# Reading an interface by mutation: a minibinder against a putative ribosomal-protein-alanine acetyltransferase

The target is a putative ribosomal-protein-alanine acetyltransferase from Actinomycetes, and the binder is a 63-residue minibinder.

Target sequence: MSPTSIRLIEPSDGPALAGLRARDRHAYARWLPAQPAEFYTPQGQAAVIESLLASHDQGLAWPGVVVCEGAVIGQVGISSILRGPFQKGFLGYWVSSLHQGRGHTSRAVGLVLRIAEDELKLHRLEAHTQLENLASQAVLRKHGFSPWGIAHDHFYAEGAWRDEVFWERRLTGGPAT
Starting design: MSDLEEFKETPNGQRAHKAWQRIKAAGTPSPAQRDVPVQLARDLAARAGLSLSREEPEAWYDE

A model of the two together, with the target as the first chain:
């Protein structure tokens, strides 16, 4: 089994991410909001990466890539970090269809949970999944996330508003007592 | 009223059932894929103080 690692996204990841996104464009359309055509190009990905790194510099995100055998195969990250009384962030991830079913997503989530707890010192993570995304739900449950509700018509994809399951996991961080 | 009947009347119960019908209509799920929405129903019910057996949401979903 090839090892899985994660690291912060870098500007040089643009071409690899564009290639993976373009390859899976139709397979992932139901899970992803509509994207401009440039999203699937190296230049479009470079702009996305610049925005993610700016958010990281502001303490609002931890944008990672999933790596296997030196190659980027997906993304895993924490976004919309809220401090103060919340101390939370939102977990998101995807792995290329070429590498699915081999445990990479699950291992990447486990690694970013350690980042969230040890480096970011967060109290909780949240995530949203469409009800039809059975693989993602299984990954979240495996990593100790608990569903707390179904939001009606929460996410627009493929021309329709979709219900989403809301998930949470408590971590050890937060304000000192 | 049983815990299943109470869960059926909740918004979460109704949405979980609707989602299962859409999954079924899209194709035949594998046994492992069937387990995911069953466990979701049990988890949501438990959060509301309701206890469902594994068999209850599966039977309900096939109605």

Every pose and every verdict on binding here comes from structure prediction; nothing has been measured in a laboratory.

The target site mixes greasy and charged residues. L131, L134, P147, W148, I150 and V165 offer nonpolar surface. Around them lie the acids E132, D153, D163 and E168 and the bases R141 and R162.

The starting binder meets this site with its helices 2 and 3. On helix 2, binder N12 and R15 hydrogen-bond to the backbone of target I150, A19 lies against L131, I23 lies against L134, and R22 forms a salt bridge with E132 while sitting close to the like-charged R162. On helix 3, Q33 and V36 meet L134, and L40 and L44 cover a nonpolar stretch that includes P147. Nearby, D43 pairs with R141 and R47 with E168.

Each step below starts from the best design so far, called the baseline. Try to guess each answer before reading it.

## Step 1: Q to F at position 33

Binder residue 33 is on helix 3, beside target L134. What should replacing its polar side chain with an aromatic one do?

Prediction: the mutation is expected to enhance affinity, and F33 joins the baseline. Q33 touches only L134, whereas F33 reaches L134, A135 and A138. Binder P29 and P37 also come to rest on L134. A likely reason is that a large nonpolar ring suits this greasy patch better than a polar amide does.

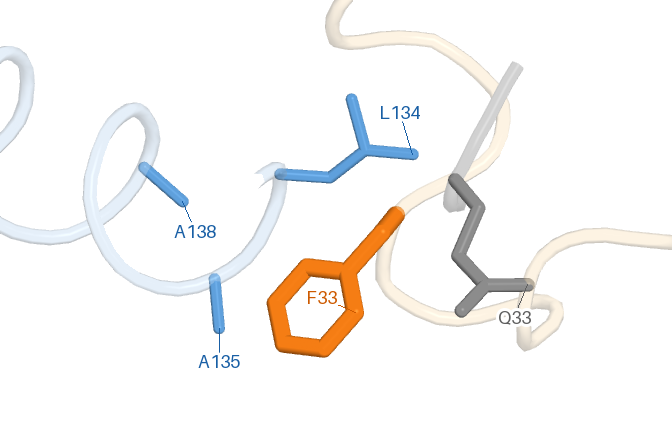
Close-up of Q to F at position 33, with the old side chain in gray, the new one in orange and target residues L134, A135 and A138 in blue. Dashes in these pictures mark polar contacts in a single prediction; a bond that most other predictions lack is treated as absent in the text.

## Step 2: R to E at 22, L to D at 40, L to E at 44

Three mutations arrive together, one on helix 2 and two on helix 3, and each brings in an acid. How does the interface take them?

Prediction: the trio is expected to reduce affinity strongly, so the baseline stays as it was. In the baseline, R22 pairs with target E132, L40 lies against P147 and V165, and L44 covers P147, W148 and I150. The model finds no trustworthy pose for the variant, so its new contacts cannot be read. Acids probably suit neither the greasy surface under positions 40 and 44 nor the neighborhood of E132, but the three effects cannot be separated.

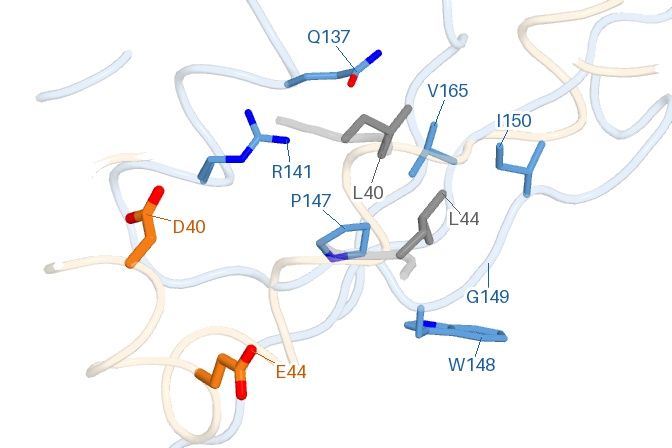
Close-up of L to D at position 40 and L to E at position 44, with the variant laid onto the earlier design's pose near target residues Q137, R141, P147, W148, G149, I150 and V165.

## Step 3: A to L at 16, D to E at 43, P to V at 57

Residue 16 is on helix 2 near target I150, residue 43 is on helix 3 beside R141, and residue 57 is on helix 4, away from the target. What does the set do?

Prediction: affinity is expected to improve, and all three mutations enter the baseline. A16 makes only slight contact with I150, while L16 lies firmly against it. E43 keeps the salt bridge to R141 and the contact with P147 that D43 had. Position 57 touches nothing before or after. Elsewhere, R15 gains a salt bridge with D163, and N12 trades its hydrogen bond to the I150 backbone for packing against that residue. The larger nonpolar side chain at 16 may help, but no variant isolates it.

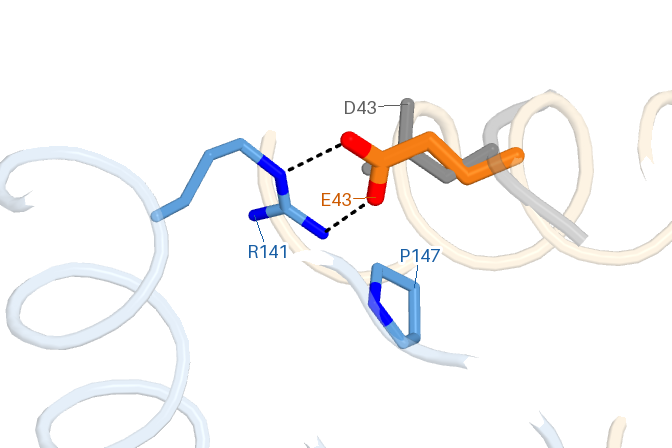
Close-up of D to E at position 43, with target residues R141 and P147.

## Step 4: R to K at 15, E to R at 43, R to I at 47

These mutations touch three charged positions. One keeps its charge, one reverses it and one loses it. What follows?

Prediction: this combination is expected to reduce affinity, and the baseline is unchanged. K15 retains its partner's contacts, namely H152 and a salt bridge with D163. R43 still meets P147 but gives up the salt bridge with R141, now a residue of like charge. I47 stays on W148 but loses both the salt bridge with E168 and the hydrogen bond to the P147 backbone. Binder D35 picks up a salt bridge with R141, apparently without making up the difference. The lost charge pairs at 43 and 47 are the likelier causes.

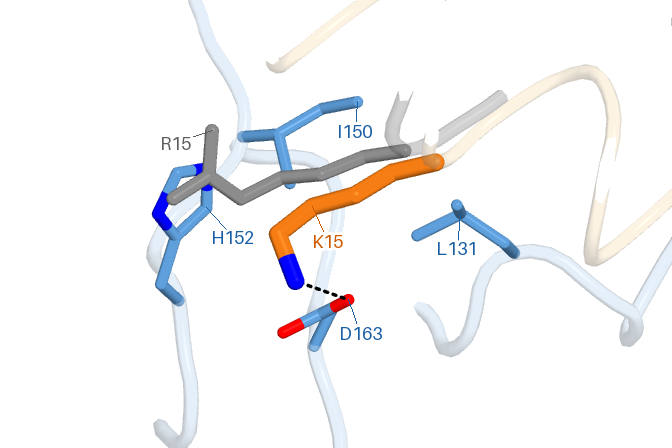
Close-up of R to K at position 15, with target residues L131, I150, H152 and D163.

## Step 5: R to Y at position 15

Here position 15 changes alone, from a long basic side chain to an aromatic one. Can a ring do the same job?

Prediction: Y15 is expected to reduce affinity, so R15 remains. The arginine lies against H152 and D163 and forms a salt bridge with D163. The tyrosine touches I150 and H152 instead and leaves D163 without that partner. Tyrosine carries no positive charge to offer the acid, which probably accounts for the drop.

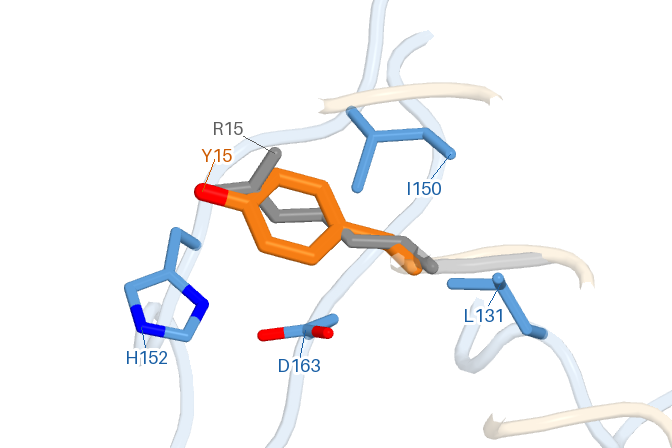
Close-up of R to Y at position 15, with target residues L131, I150, H152 and D163.

## Step 6: R to H at 15, L to S at 44, R to Y at 47

One mutation falls on helix 2 and two on helix 3. Does the interface absorb all three?

Prediction: a large loss of affinity is expected, and none of the mutations is kept. H15 still meets H152 and D163, with a hydrogen bond to D163 in place of the salt bridge. S44 keeps only a faint touch on I150, where L44 had covered P147, G149 and I150. Y47 holds on to W148 but loses the links to E168 and the P147 backbone. New contacts from N12 to H152 and from L16 to L131 do not appear to compensate. The small polar serine on a greasy surface is one plausible cause among several.

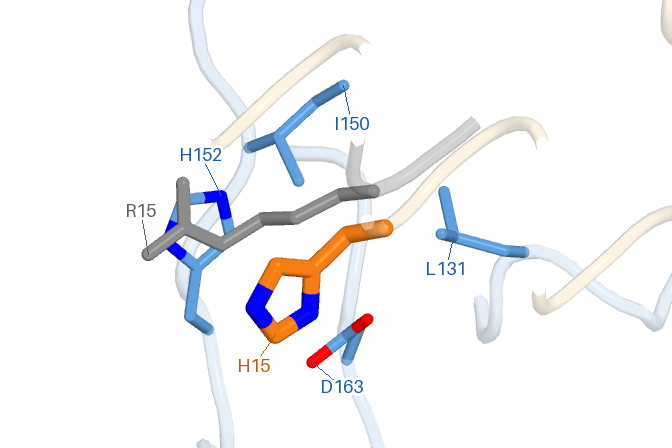
Close-up of R to H at position 15, with target residues L131, I150, H152 and D163.

## Step 7: F to V at 33, L to A at 44, R to Y at 47

All three positions lie on helix 3, and two of the side chains shrink. Is the remaining surface enough?

Prediction: the set is expected to reduce affinity, leaving the baseline in place. V33 still reaches L134, but A44 makes no steady contact with the target at all. As in the previous step, Y47 keeps W148 and loses E168 and the P147 backbone. R15 gains a hydrogen bond to H152, and V36 gains contact with A138. Lost nonpolar coverage at 44 and lost charge at 47 both fit the result, and the step cannot rank them.

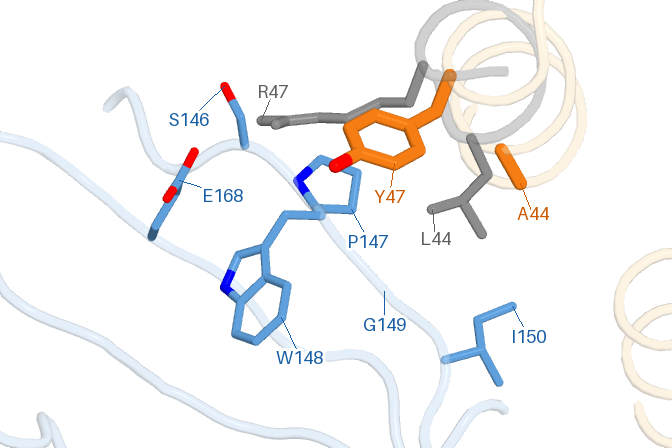
Close-up of R to Y at position 47 and L to A at position 44, with target residues S146, P147, W148, G149, I150 and E168.

## Step 8: K to R at position 18

Binder residue 18 is on helix 2 and has no steady target contact. Does exchanging one basic side chain for another matter?

Prediction: affinity is expected to stay about the same, and K18 is retained. R18 finds no steady contact of its own either. R15 picks up a hydrogen bond to H152, with no clear benefit. With the charge preserved and nothing touched, a flat result is unsurprising.

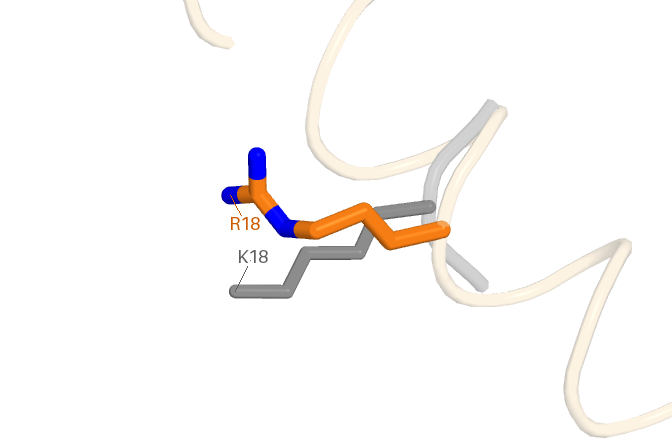
Close-up of K to R at position 18, where no target residue is close enough to be drawn.

## Step 9: R to K at 22, V to A at 36, L to S at 40

The charge at 22 is preserved, while two nonpolar side chains on helix 3 become smaller. What is the combined effect?

Prediction: affinity is expected to fall sharply, and the baseline carries on unaltered. Beforehand, R22 pairs with E132, V36 covers L134 and Q137, and L40 lies against P147, V165 and W167. The variant has no pose reliable enough to show what replaces these contacts. Loss of nonpolar bulk at 36 and 40 is a reasonable suspect, though the step does not isolate either one.

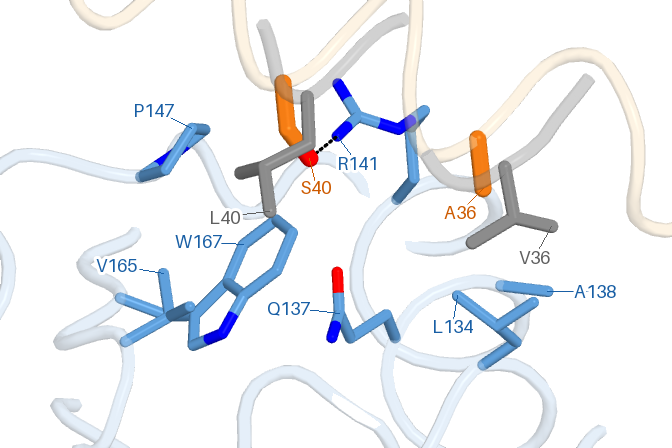
Close-up of L to S at position 40 and V to A at position 36, with target residues L134, Q137, A138, R141, P147, V165 and W167.

## Step 10: R to F at 15, L to N at 16, F to I at 33

Two neighbors on helix 2 change character, and the aromatic ring on helix 3 becomes a branched aliphatic side chain. Does the binder still hold?

Prediction: these mutations together are expected to reduce affinity by a wide margin, so all three are dropped. The baseline has R15 paired with D163, L16 against I150 and F33 against L134. Again the model settles on no dependable pose, and the new contacts remain unknown. F15 cannot form the salt bridge and N16 is polar where I150 is greasy, so either could contribute.

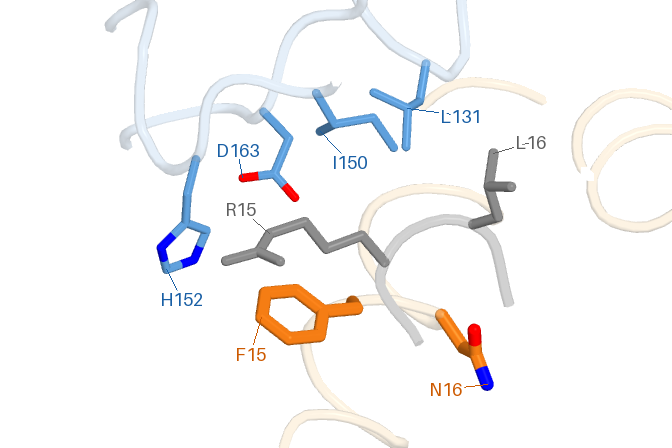
Close-up of R to F at position 15 and L to N at position 16, with the variant laid onto the earlier design's pose near target residues L131, I150, H152 and D163.

## Step 11: R to E at position 15

Position 15 changes alone again, this time with its charge reversed. What happens beside D163?

Prediction: E15 is expected to reduce affinity, and the arginine stays. R15's contacts with H152 and its salt bridge with D163 disappear, and E15 lies against I150 instead. N12 gains hydrogen bonds to the backbones of W148 and I150, but R22 loses its salt bridge with E132 and I23 its contact with L134. An acid cannot pair with the acidic D163, which likely explains much of the loss.

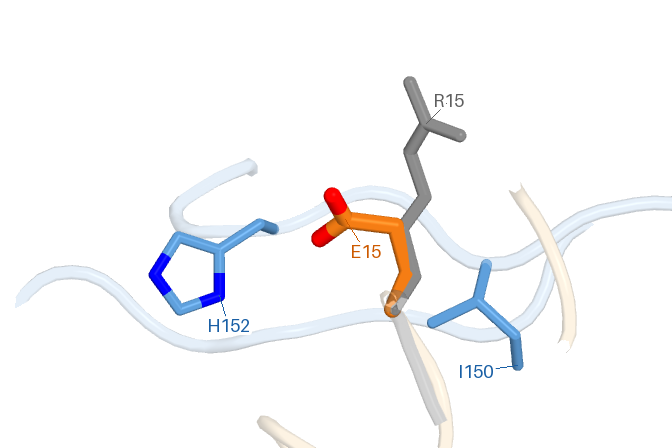
Close-up of R to E at position 15, with the old binder laid onto the new pose near target residues I150 and H152.

## Step 12: K to R at 18, W to L at 20, A to K at 26

All three positions lie on helix 2, and none has a steady target contact in the baseline. Can they be given work to do?

Prediction: the trio is expected to enhance affinity, and R18, L20 and K26 join the baseline. The pose shifts. R18 now lies against H152 and hydrogen-bonds to it, L20 meets L131, and K26 forms a salt bridge with E132, though close to the like-charged R162. R15 gives up its salt bridge with D163, while its backbone gains a hydrogen bond to H152. Since K to R at 18 made little difference alone in the earlier pose, the gain probably needs the other mutations, but which of them is unresolved.

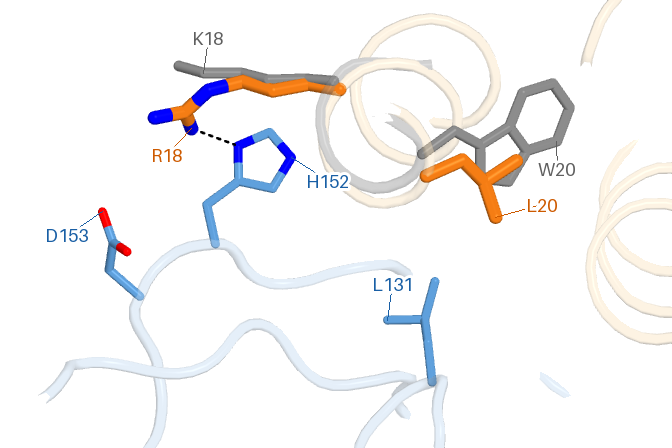
Close-up of K to R at position 18 and W to L at position 20, with the old binder laid onto the new pose near target residues L131, H152 and D153.

## Step 13: V to S at position 36

Binder V36, on helix 3, rests on target L134. What if it becomes small and polar?

Prediction: S36 is expected to reduce affinity, so the valine is kept. The serine makes only light contact with L131, L134 and Q137, and L20 also loses its hold on L131. A polar side chain probably repays less here than a nonpolar one lying against leucine.

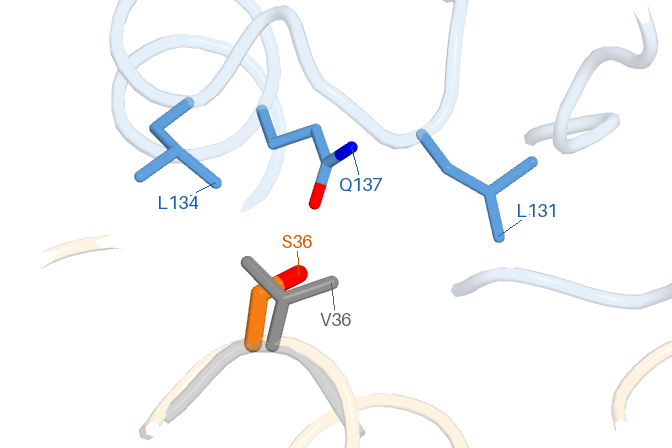
Close-up of V to S at position 36, with target residues L131, L134 and Q137.

## Step 14: A to E at position 48

Residue 48 is on helix 3 and has no steady contact with the target. Is it therefore free to change?

Prediction: the mutation is expected to reduce affinity strongly, and A48 stays. E48 touches nothing on the target either, yet the pose shifts. The backbone hydrogen bond from R15 to H152 is lost, as are N12's bond to the W148 backbone and L16's contact with I150. N12 now meets I150, R15 meets D163 and R22 meets E132. The contacts do not show why a change at this position would cause so large a drop.

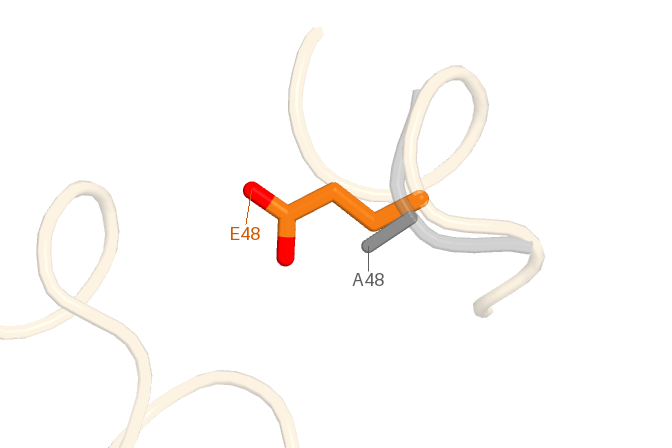
Close-up of A to E at position 48, with the old binder laid onto the new pose and no target residue close enough to be drawn.

## Step 15: P to E at 31, V to S at 36, A to E at 48

Two of these mutations have been seen alone. The third, at position 31 on helix 3, is away from the target. How do they fare together?

Prediction: a strong reduction in affinity is expected, and the baseline is untouched. S36 swaps its contact with L134 for a hydrogen bond to Q137, and R18 gains salt bridges with D153 and D163. Against that, L20 and L40 both leave L131, and Q39 loses its hydrogen bond to R141. The outcome agrees with the losses seen for S36 and E48 separately, and says nothing certain about E31.

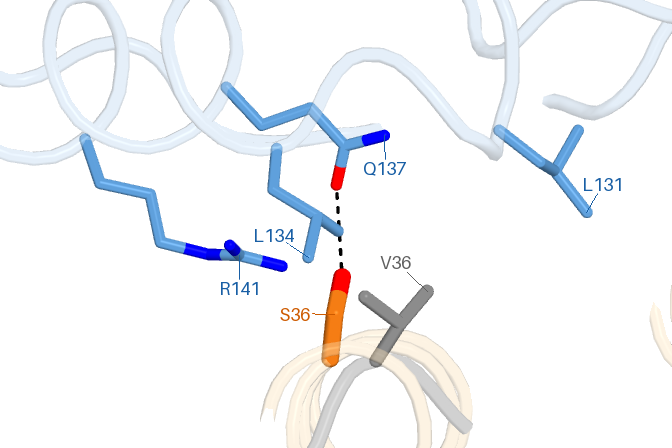
Close-up of V to S at position 36, with target residues L131, L134, Q137 and R141.

## Step 16: L to A at position 40

Binder L40, on helix 3, now touches target L131, P147, V165 and W167. How much does its size matter?

Prediction: A40 is expected to reduce affinity greatly, so the leucine remains. All four contacts vanish. F33 and V36 move onto L131, and R18 gains a salt bridge with D163, but these do not seem to make up for the loss. Alanine is nonpolar too, so the missing bulk is the probable cause.

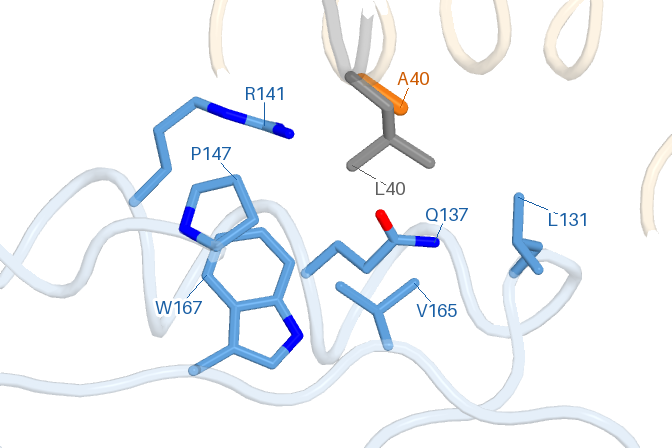
Close-up of L to A at position 40, with target residues L131, Q137, R141, P147, V165 and W167.

## Step 17: I to V at position 23

Residue 23 is on helix 2, against target L131 and E132. Does a slightly smaller nonpolar side chain suffice?

Prediction: little change in affinity is expected, and I23 is retained. V23 keeps both contacts, and the only difference noted is that L40 no longer touches L131. The two side chains are close in size and polarity, which fits the result.

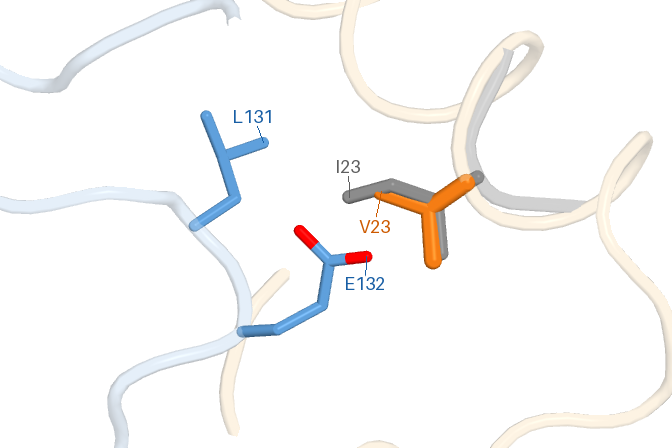
Close-up of I to V at position 23, with target residues L131 and E132.

## Step 18: E to A at position 9

Residue 9 is on helix 1, with no steady target contact. Does removing its charge register?

Prediction: affinity is expected to hold roughly level, and E9 stays in the baseline. Neither side chain meets the target, and no other contact changes.

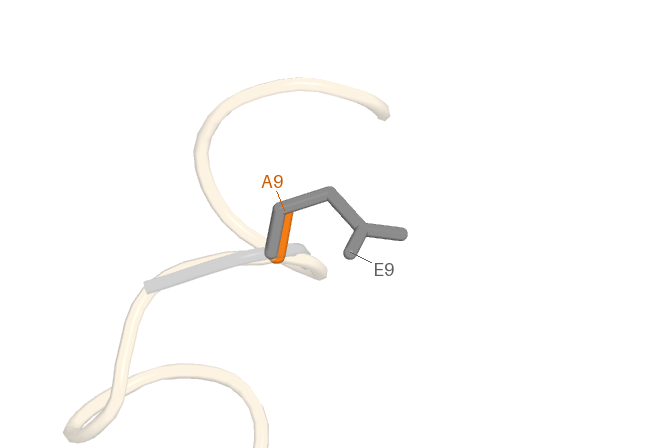
Close-up of E to A at position 9, where no target residue is close enough to be drawn.

## Step 19: E to A at 9, V to S at 36, A to E at 48

Each of these mutations has already been tried alone. What does the combination do?

Prediction: the combination is expected to reduce affinity, and the baseline stands. S36 again makes only light contact with L131, L134 and Q137, and L20 loses L131. R18 gains salt bridges with D153 and D163, and F33 meets L134. The drop is milder than for E48 alone, and the contacts do not settle why.

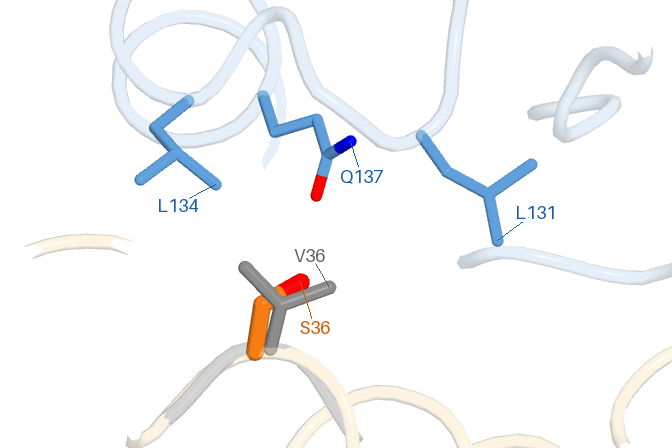
Close-up of V to S at position 36, with target residues L131, L134 and Q137.

## The design that emerges

The best design is the baseline set in step 12. It carries seven mutations relative to the start: L16, R18, L20, K26, F33, E43 and V57.

Final design: MSDLEEFKETPNGQRLHRALQRIKAKGTPSPAFRDVPVQLARELAARAGLSLSREEVEAWYDE

It is predicted to bind far better than the starting design, in a pose the model holds with confidence. R22 now forms salt bridges with target D153 and D163, K26 pairs with E132, E43 with R141, and R47 with E168. L16, L20, L40 and L44 supply much of the nonpolar contact.

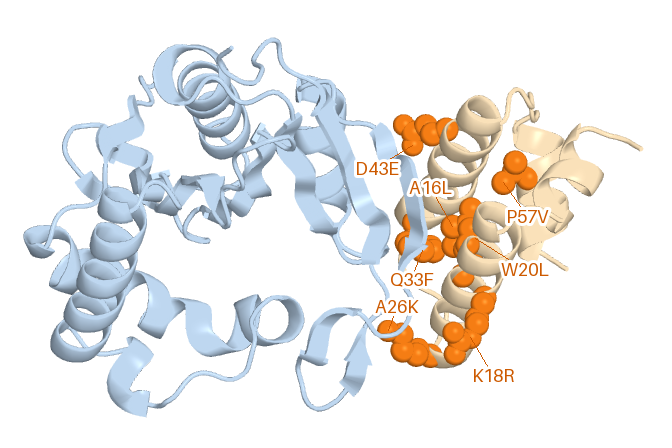
The whole final complex, with the target in pale blue, the binder in pale orange and the side chains that differ from the start as orange spheres.

## What this target wants from a binder

The predictions favor a greasy face on helix 3. Position 40 has the clearest case: it wants a bulky nonpolar side chain, since alanine alone costs a great deal. Position 36 favors valine over serine. Position 33 favors phenylalanine over glutamine, while valine and isoleucine there were tried only in company. Position 44 appears to want leucine, though its replacements also came only in combinations.

Charges work best opposite their partners. An acid at 43 faces target R141, and an arginine at 47 faces E168; every set that removed either was predicted to be worse, but neither position was tested alone. On helix 2, arginine at 15 outperformed tyrosine and glutamate in single changes, both made before the pose shifted. In the final pose its side chain no longer pairs with D163, and R22 does so instead. Basic residues at 18, 22 and 26 fit the neighborhood of H152 and the acids E132, D153 and D163, with R162 a like-charged neighbor to watch. Leucines at 16 and 20 add contact with I150 and L131, though their separate worth is untested.

What to avoid, then, is polar or undersized side chains against the L131, L134 and P147 surface, and acids facing D163. Glutamate at 48 is also best avoided, even though the contacts do not reveal its cost. Positions 9 and 23 look tolerant of the small changes tried, which makes them reasonable places to adjust other properties.